The surface covered by the binder, an antibody Fv, was a short stretch of loop and flanking helix on a putative Shiga-like toxin A subunit from Enterobacterales, possibly a single domain of that protein. All structures and binding outcomes described here came from computational prediction, not from experiment. Residues are numbered sequentially along each chain, not by an antibody convention.

Target sequence: MKKAFVFLLGFPMLAQASDYNCAAVGSMMEDALFTAITRDLKIEANSIQRNNTKIEHLGIYPVGKPYAKQLGHVDFQADKNQSGKTFFPEDEYVMTNFENGARTITAKYTYMNKSGRRDVFIATSVMNADECSVRFNGYLTLSREF

Starting Fv: VH: QVQLVQSGAEVKKPGESVKVSCKASGYTFTIYYMHWVRQAPGQGLEWMGWIYPKDGDTQYNEKFKGRVTITADKSTSTAYMELSSLRSEDTAVYYCARQKGPDFYWGQGTTVTVSS VL: DIQMTQSPSSLSASVGDRVTITCKASQNNPEYTAWYQQKPGKAPKLLISSATTLASGVPSRFSGSGSGTDFTLTISSLQPEDFATYFCQQLSRSSVTFGQGTKVEIK

Predicted structure:
Amino acid sequence: MKKAFVFLLGFPMLAQASDYNCAAVGSMMEDALFTAITRDLKIEANSIQRNNTKIEHLGIYPVGKPYAKQLGHVDFQADKNQSGKTFFPEDEYVMTNFENGARTITAKYTYMNKSGRRDVFIATSVMNADECSVRFNGYLTLSREF
Amino acid sequence: QVQLVQSGAEVKKPGESVKVSCKASGYTFTIYYMHWVRQAPGQGLEWMGWIYPKDGDTQYNEKFKGRVTITADKSTSTAYMELSSLRSEDTAVYYCARQKGPDFYWGQGTTVTVSS
Amino acid sequence: DIQMTQSPSSLSASVGDRVTITCKASQNNPEYTAWYQQKPGKAPKLLISSATTLASGVPSRFSGSGSGTDFTLTISSLQPEDFATYFCQQLSRSSVTFGQGTKVEIK
């Protein structure tokens, strides 16, 4: 006979304020995705049964300083290109993507219309301890049936 | 905890200069704009300018150009505002304010009284 | 420069009243409008960020709304500690400007 007493003390840890709630329908991230796809792809918003959306969580990763610098530089340049001036210094655009435990969140969204046809996207945002979507990083189209 | 602690009250005569200090703590001083804003008695808030402490770049309200100098000392995390050629209408409370994102977070204010 | 015209300049109200303060920008101000509370002898305190976002630690009776040139601060049920002066503020890439202030006094 081997083994062993397995120690059993821990309570199951309840999920922390679930980080994947930041991908839910109606979250800042999903609202940004929904707005982008209906605008960019000219999908009529009322044709989508948004409450029936399937969401697959693909991962949460720390942003890391090099990626925060990349994102911040892009946003700084975009702001500067409008008038030669910016609202904030470049390092602040960087820090927005790095501070407060900043992480990327990525999920796959399957939207359905009334006919049961499916459009599938992957979307990602930067989230932190205070906000579900500090920066929407865009989406990839995997498939469209409508 | 973020704090901005300003130097004490000043009494000046017309034609003199005043230099107000603002010591910052609890955040990375060098990478956020620091603003100076004043408020005359019974009046609204009037923006004077900002400094970016990392490189010393400044922008001033045109009303104060030529009289105001904003500086920063990175080693002590302290910003300074100097206003020269003082007039009685420069009597006000002078605030420093850190900008984080679009929002201002204020020091306690420094009363400057210019009496003839 | 974007001017911020605030109204009313003062108002009298009782505890429990709904209070509405407005601010009008001289041009479209699509980016950043904020509301600050100031009590006598004290520095301004942030209430509302970016027109609508309640700042950390601010009671939910405060709310902000508006877009374009018209912005509103609402206190749904005035409390004794809310008697103060309120300022709107805009941030643009080239300047910062404030409304003239609204003094909220005890009726």
């Amino acid at each position: 006979m081997k083994k062993a007493f397995v120690f059993l003390l821990g309570f199951p840890m309840l999920a922390q304020a679930s980080d994947y709630n930041c991908a839910a329908v109606g979250s800042m991230m999903e609202d940004a995705l929904f707005t982008a796809i209906t605008r960019d792809l000219k999908i009529e918003a009322n044709s989508i049964q948004r409450n029936n959306t399937k969401i697959e969580h693909l991962g949460i990763y720390p942003v890391g300083k090099p990626y925060a610098k990349q994102l911040g530089h892009v946003d700084f340049q975009a702001d500067k290109n409008q008038s030669g001036k910016t609202f904030f210094p470049e390092d602040e655009y960087v820090m927005t993507n790095f501070e407060n435990g900043a992480r990327t969140i990525t999920a796959k969204y399957t939207y359905m219309n009334k006919s049961g046809r499916r459009d599938v996207f992957i979307a990602t945002s930067v989230m932190n301890a205070d906000e579900c979507s500090v920066r929407f990083n865009g989406y990839l189209t995997l498939s469209r049936e409508f | 905890q973020v704090q901005l602690v300003q130097s004490g009250a000043e009494v000046k005569k017309p034609g003199e200069s005043v230099k107000v200090s603002c010591k910052a703590s609890g955040y990375t001083f060098t990478i956020y704009y620091m603003h100076w804003v004043r408020q005359a008695p019974g009046q609204g808030l009037e923006w004077m300018g900002w400094i970016y402490p990392k490189d010393g770049d400044t922008q001033y309200n045109e009303k104060f150009k030529g009289r105001v100098t904003i500086t920063a000392d990175k080693s002590t995390s302290t910003a300074y505002m100097e206003l020269s050629s003082l007039r009685s209408e420069d009597t006000a409370v002078y605030y420093c304010a850190r900008q984080k994102g679009p929002d201002f977070y204020w020091g306690q204010g420094t009363t400057v009284t210019v009496s003839s | 420069d974007i001017q911020m015209t605030q109204s009313p300049s003062s108002l009298s109200a009782s505890v429990g009243d709904r209070v509405t303060i407005t601010c009008k920008a001289s041009q479209n101000n699509p980016e950043y409008t904020a509301w600050y509370q100031q009590k006598p002898g004290k520095a301004p305190k942030l209430l509302i960020s970016s027109a609508t976002t309640l700042a950390s630690g601010v009671p939910s009776r405060f709310s902000g709304s508006g877009s374009g040139t018209d912005f509103t601060l609402t206190i749904s049920s005035l409390q004794p500690e809310d008697f103060a002066t309120y300022f709107c503020q805009q941030l643009s890439r080239s300047s910062v400007t404030f409304g003239q202030g609204t003094k909220v006094e005890i009726k």

The target's loop presented Lys85, Thr86 and the hydrophobic run of Phe87, Phe88 and Pro89. The helices contributed Asp79 and Gln82 before it and Asp91, Glu92 and Met95 after it, with Glu99 beyond. The starting Fv served as the first lead, and each variant was built on and compared with the current lead.

## Heavy-chain positions 99 and 101

Heavy-chain p.Gln99Val + p.Gly101Leu was strongly disfavored by the calculation. In CDR-H3, Gln99 had hydrogen-bonded to the backbone of target Phe87, and the Gly101 backbone to target Glu92. The variant could not be placed reliably, and neither replacement could be blamed separately.

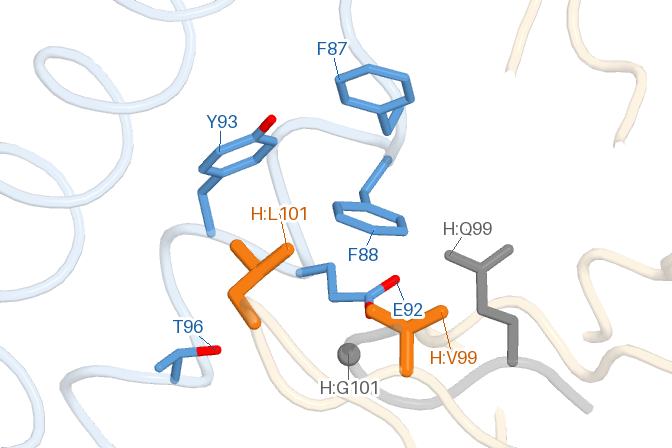
Heavy-chain p.Gln99Val + p.Gly101Leu near target Phe87, Phe88 and Glu92, with old side chains gray, new ones orange and target residues blue. Dashes in these pictures mark polar contacts in a single prediction; only those that persist from model to model count as bonds in the text.

## Light-chain position 91

With light-chain p.Leu91Ser, predicted affinity fell sharply. Leu91 in CDR-L3 had rested against target Phe87, and no dependable binding arrangement emerged without it. Small, polar serine probably left that ring poorly covered.

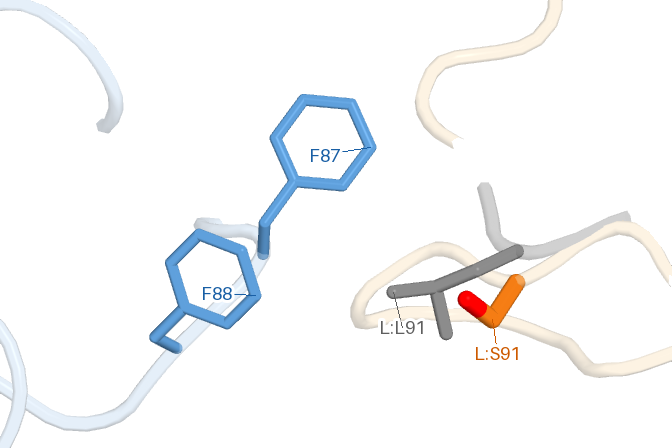
Light-chain p.Leu91Ser, overlaid on the lead's pose, with target Phe87 and Phe88.

## Heavy-chain 102 and light-chain 93

Heavy-chain p.Pro102Ser + light-chain p.Arg93Gly was expected to be a weaker binder. Pro102 in CDR-H3 had only grazed target Phe88, whereas Arg93 in CDR-L3 had formed a salt bridge with target Asp79, hydrogen-bonded to Gln82 and lain along Lys85, Thr86 and Phe87. The variant's placement was uncertain. Losing arginine seemed the likelier cause, but neither replacement was tested alone.

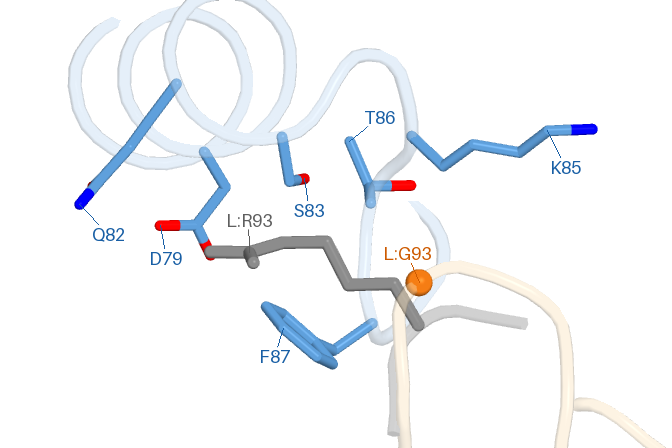
Light-chain p.Arg93Gly with target Asp79, Gln82 and Lys85 to Phe87.

## Heavy-chain position 99

By the model, heavy-chain p.Gln99Leu was far less likely to bind. No reliable complex was obtained. Leucine approximates glutamine in size but lacks its amide, suggesting that the hydrogen bond to the target Phe87 backbone mattered.

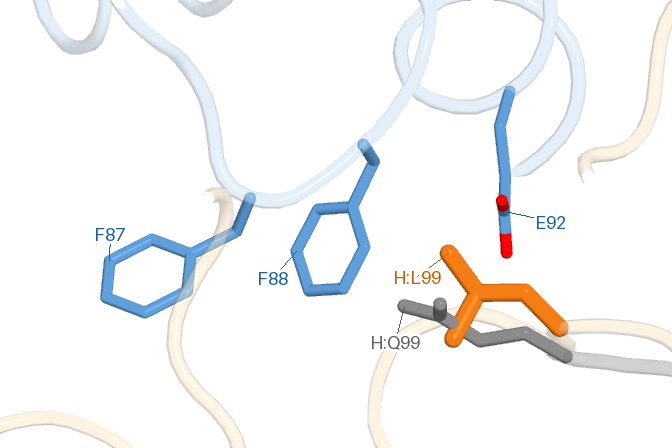
Heavy-chain p.Gln99Leu, overlaid on the lead's pose, with target Phe87, Phe88 and Glu92.

## Light-chain position 32

Light-chain p.Tyr32Val was expected to reduce affinity greatly. This CDR-L1 tyrosine had contacted both target Phe87 and Phe88, and the variant's position was left unresolved. Valine, though hydrophobic, was presumably too short to span both rings.

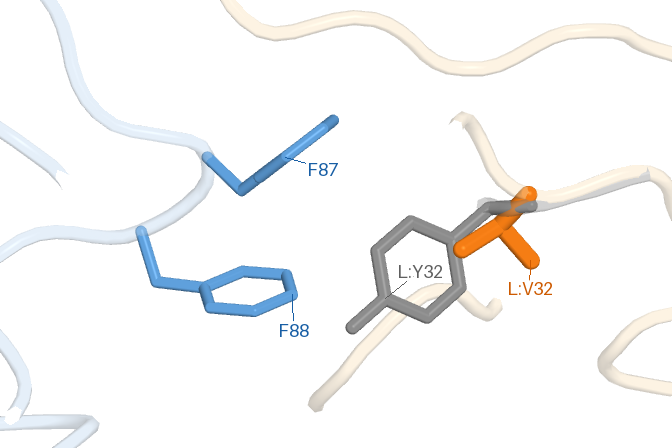
Light-chain p.Tyr32Val, overlaid on the lead's pose, with target Phe87 and Phe88.

## Heavy-chain position 101

The calculation strongly disfavored heavy-chain p.Gly101Val. Glycine had bonded to target Glu92 through its backbone, while the variant had no well-defined binding mode. A branched side chain may have crowded this close approach or distorted CDR-H3.

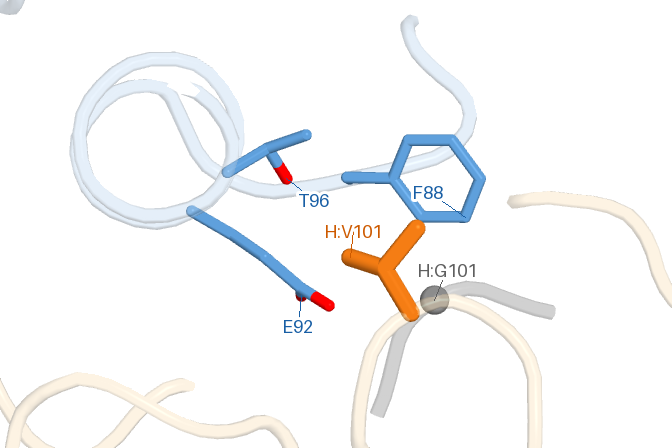
Heavy-chain p.Gly101Val, overlaid on the lead's pose, with target Phe88, Glu92 and Thr96.

## Light-chain position 91 revisited

Light-chain p.Leu91Trp was expected to be a much weaker binder. Leucine's contact with target Phe87 gave way to an uncertain complex. Together with the serine result, this suggested a space suited to a medium-sized hydrophobic group.

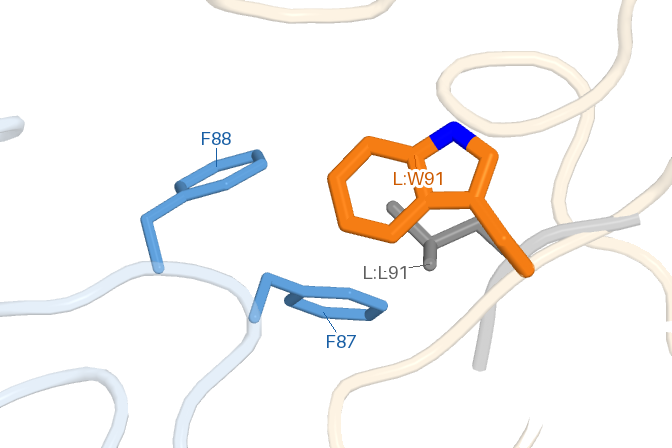
Light-chain p.Leu91Trp, overlaid on the lead's pose, with target Phe87 and Phe88.

## Heavy-chain position 33

Predicted affinity fell steeply with heavy-chain p.Tyr33Val. The CDR-H1 tyrosine had lain against target Phe88 and Pro89, and the variant could not be positioned with confidence. Aromatic rings stack well on phenylalanine and proline, and valine probably offered too little surface.

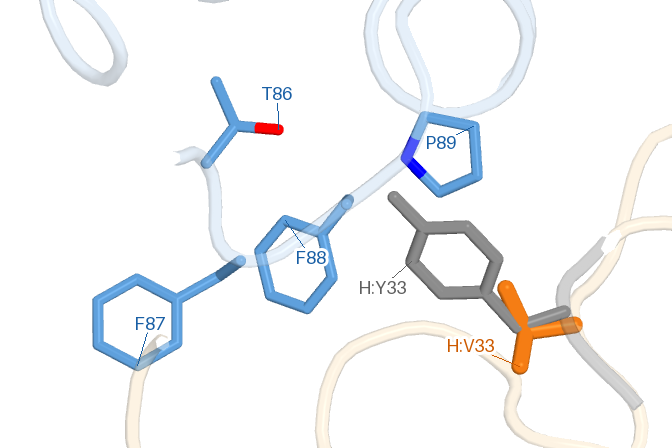
Heavy-chain p.Tyr33Val with target Thr86, Phe87, Phe88 and Pro89.

## Light-chain position 31

Light-chain p.Glu31Gly was expected to enhance affinity, and the variant became the current lead. Glu31 in CDR-L1 had pressed against target Phe87, which glycine only brushed. Reduced contact did not itself explain the gain, but removing a carboxylate from beside a hydrophobic ring, or freeing the loop, may have helped.

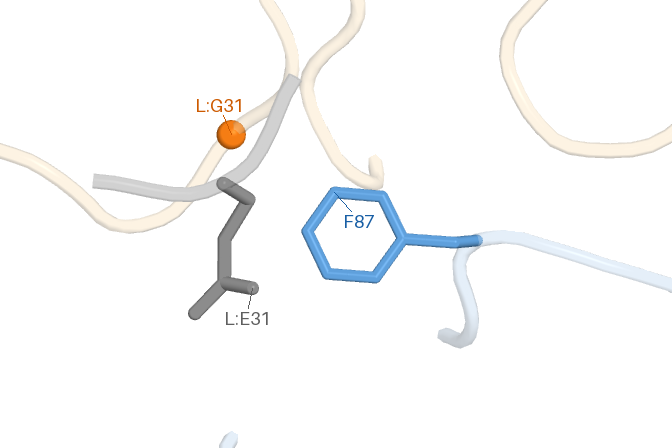
Light-chain p.Glu31Gly with target Phe87.

## Heavy-chain position 52

Heavy-chain p.Tyr52Asp was much less likely to bind, by the model. Tyr52 in CDR-H2 had covered target Pro89, and the variant found no convincing placement. Aspartate both removed the ring and brought negative charge toward target Asp91, and either could have been responsible.

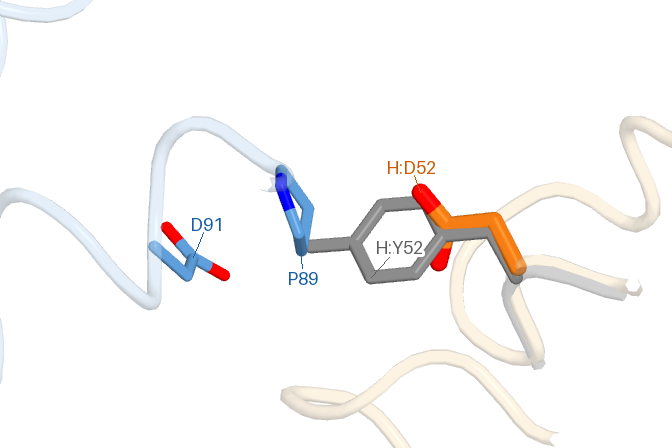
Heavy-chain p.Tyr52Asp, overlaid on the lead's pose, with target Pro89 and Asp91.

## Light-chain position 94

Light-chain p.Ser94Asp left predicted affinity essentially unchanged and was not adopted. Aspartate kept the CDR-L3 serine's contact with target Lys85 and added a salt bridge to it. The cost of shedding water from both charges may have offset their attraction.

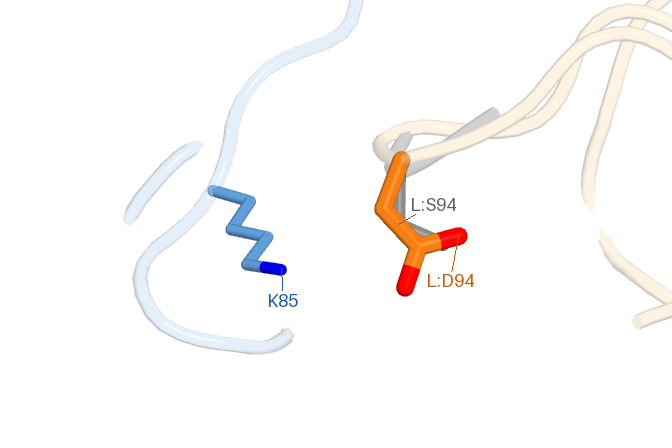
Light-chain p.Ser94Asp with target Lys85.

## Heavy-chain 28 and light-chain 94

Heavy-chain p.Thr28Asp + light-chain p.Ser94Asp was favored by the calculation, and both replacements entered the current lead. Heavy-chain position 28, in CDR-H1, made no lasting target contact before or after. Light-chain Asp94 lay against target Lys85, this time without a salt bridge. Elsewhere, heavy-chain Ile31 gained contact with target Met95, and heavy-chain Tyr52 a hydrogen bond to target Asp91. Since the light-chain replacement alone had been neutral, heavy-chain Asp28 probably contributed indirectly, though perhaps only in combination.

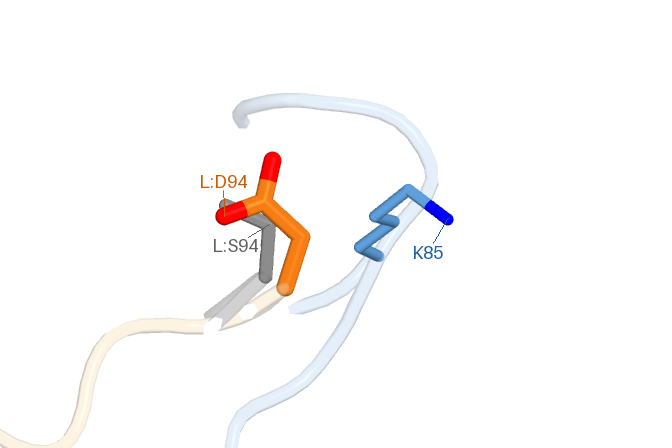
Light-chain p.Ser94Asp, from the paired variant, with target Lys85.

## Heavy-chain position 99 revisited

Heavy-chain p.Gln99Phe was expected to reduce affinity severely. The complex again became indeterminate. Like leucine, phenylalanine could not reproduce glutamine's hydrogen bond to the target Phe87 backbone, and the neighbouring aromatic rings apparently offered no compensation.

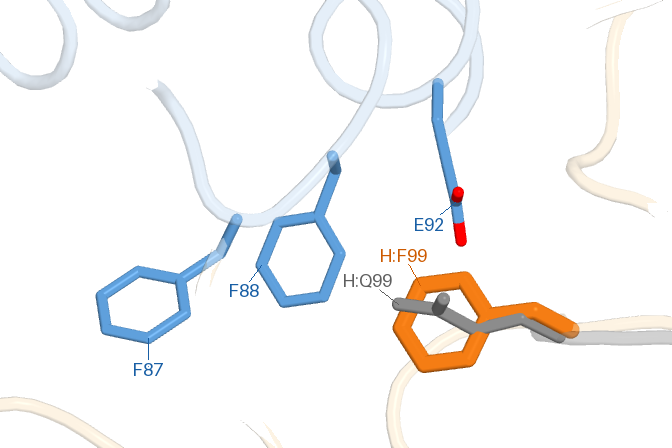
Heavy-chain p.Gln99Phe, overlaid on the lead's pose, with target Phe87, Phe88 and Glu92.

## Light-chain position 30

Light-chain p.Pro30Ala was neither favored nor disfavored by the calculation, so proline was retained. Both residues sat in CDR-L1 at the fringe of target Phe87, where there was probably little to gain or lose.

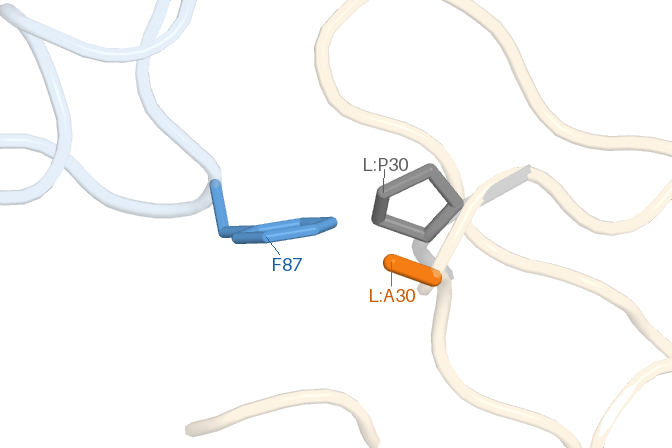
Light-chain p.Pro30Ala with target Phe87.

## Heavy-chain position 52 revisited

Predicted affinity rose with heavy-chain p.Tyr52Asn, which became the current lead. Tyrosine had covered target Pro89 and hydrogen-bonded to Asp91, whereas asparagine only skimmed Pro89. Heavy-chain Ile31 gained contact with target Glu92, possibly through a small shift, but the contacts did not fully explain the improvement. Because asparagine resembles aspartate without its charge, the earlier predicted loss probably reflected repulsion from target Asp91, although the two were tested on different leads.

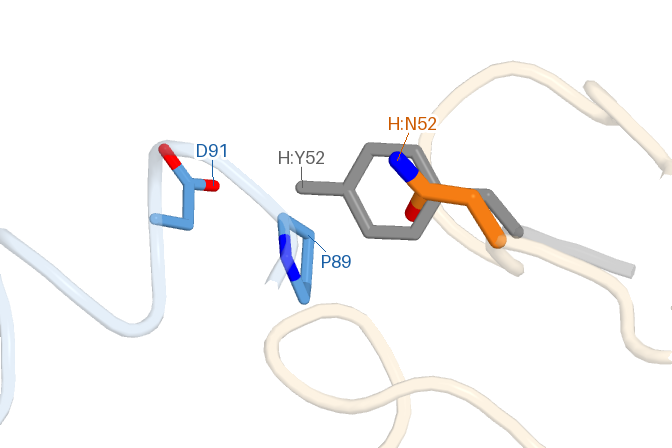
Heavy-chain p.Tyr52Asn with target Pro89 and Asp91.

## The resulting design and its interface

The best design combined heavy-chain p.Thr28Asp + p.Tyr52Asn with light-chain p.Glu31Gly + p.Ser94Asp. It was expected to be a much stronger binder than the starting Fv, and its interface was predicted with confidence.

Final Fv: VH: QVQLVQSGAEVKKPGESVKVSCKASGYDFTIYYMHWVRQAPGQGLEWMGWINPKDGDTQYNEKFKGRVTITADKSTSTAYMELSSLRSEDTAVYYCARQKGPDFYWGQGTTVTVSS VL: DIQMTQSPSSLSASVGDRVTITCKASQNNPGYTAWYQQKPGKAPKLLISSATTLASGVPSRFSGSGSGTDFTLTISSLQPEDFATYFCQQLSRDSVTFGQGTKVEIK

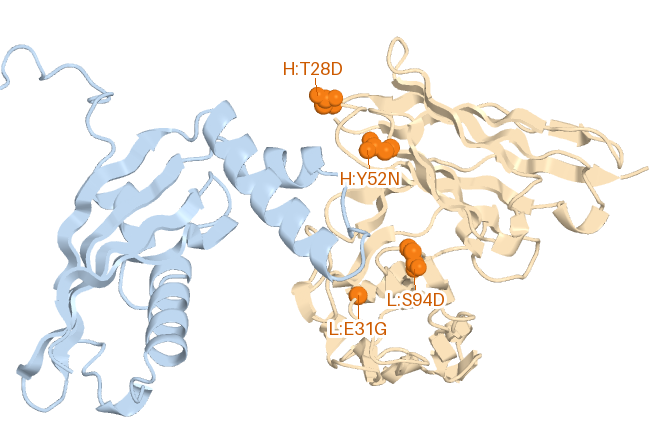
The final complex, with the target pale blue, the binder pale orange and side chains that differ from the start as orange spheres.

The predictions favored aromatic cover for target Phe87, Phe88 and Pro89, supplied by light-chain Tyr32 and heavy-chain Tyr33, with a medium-sized hydrophobic residue at light-chain 91. They also favored a hydrogen-bonding glutamine at heavy-chain 99 for the target Phe87 backbone, and glycine at heavy-chain 101 beside target Glu92.

Around this centre, heavy-chain Ile31 lay against target Asp91, Glu92 and Met95, and heavy-chain Gln59 hydrogen-bonded to target Lys85. Light-chain Arg93, heavy-chain Lys54 and heavy-chain Lys100 formed salt bridges with target Asp79, Asp91 and Glu99, respectively, although none of these contacts was tested individually.

The calculations disfavored shrinking the two central tyrosines to valine, hydrophobic replacements at heavy-chain 99 or 101, and a much smaller or larger residue at light-chain 91. Acidic residues were tolerated at heavy-chain 28 and light-chain 94, but beside the target's hydrophobic loop the predictions favored smaller or uncharged alternatives: glycine over glutamate at light-chain 31, and asparagine over aspartate at heavy-chain 52.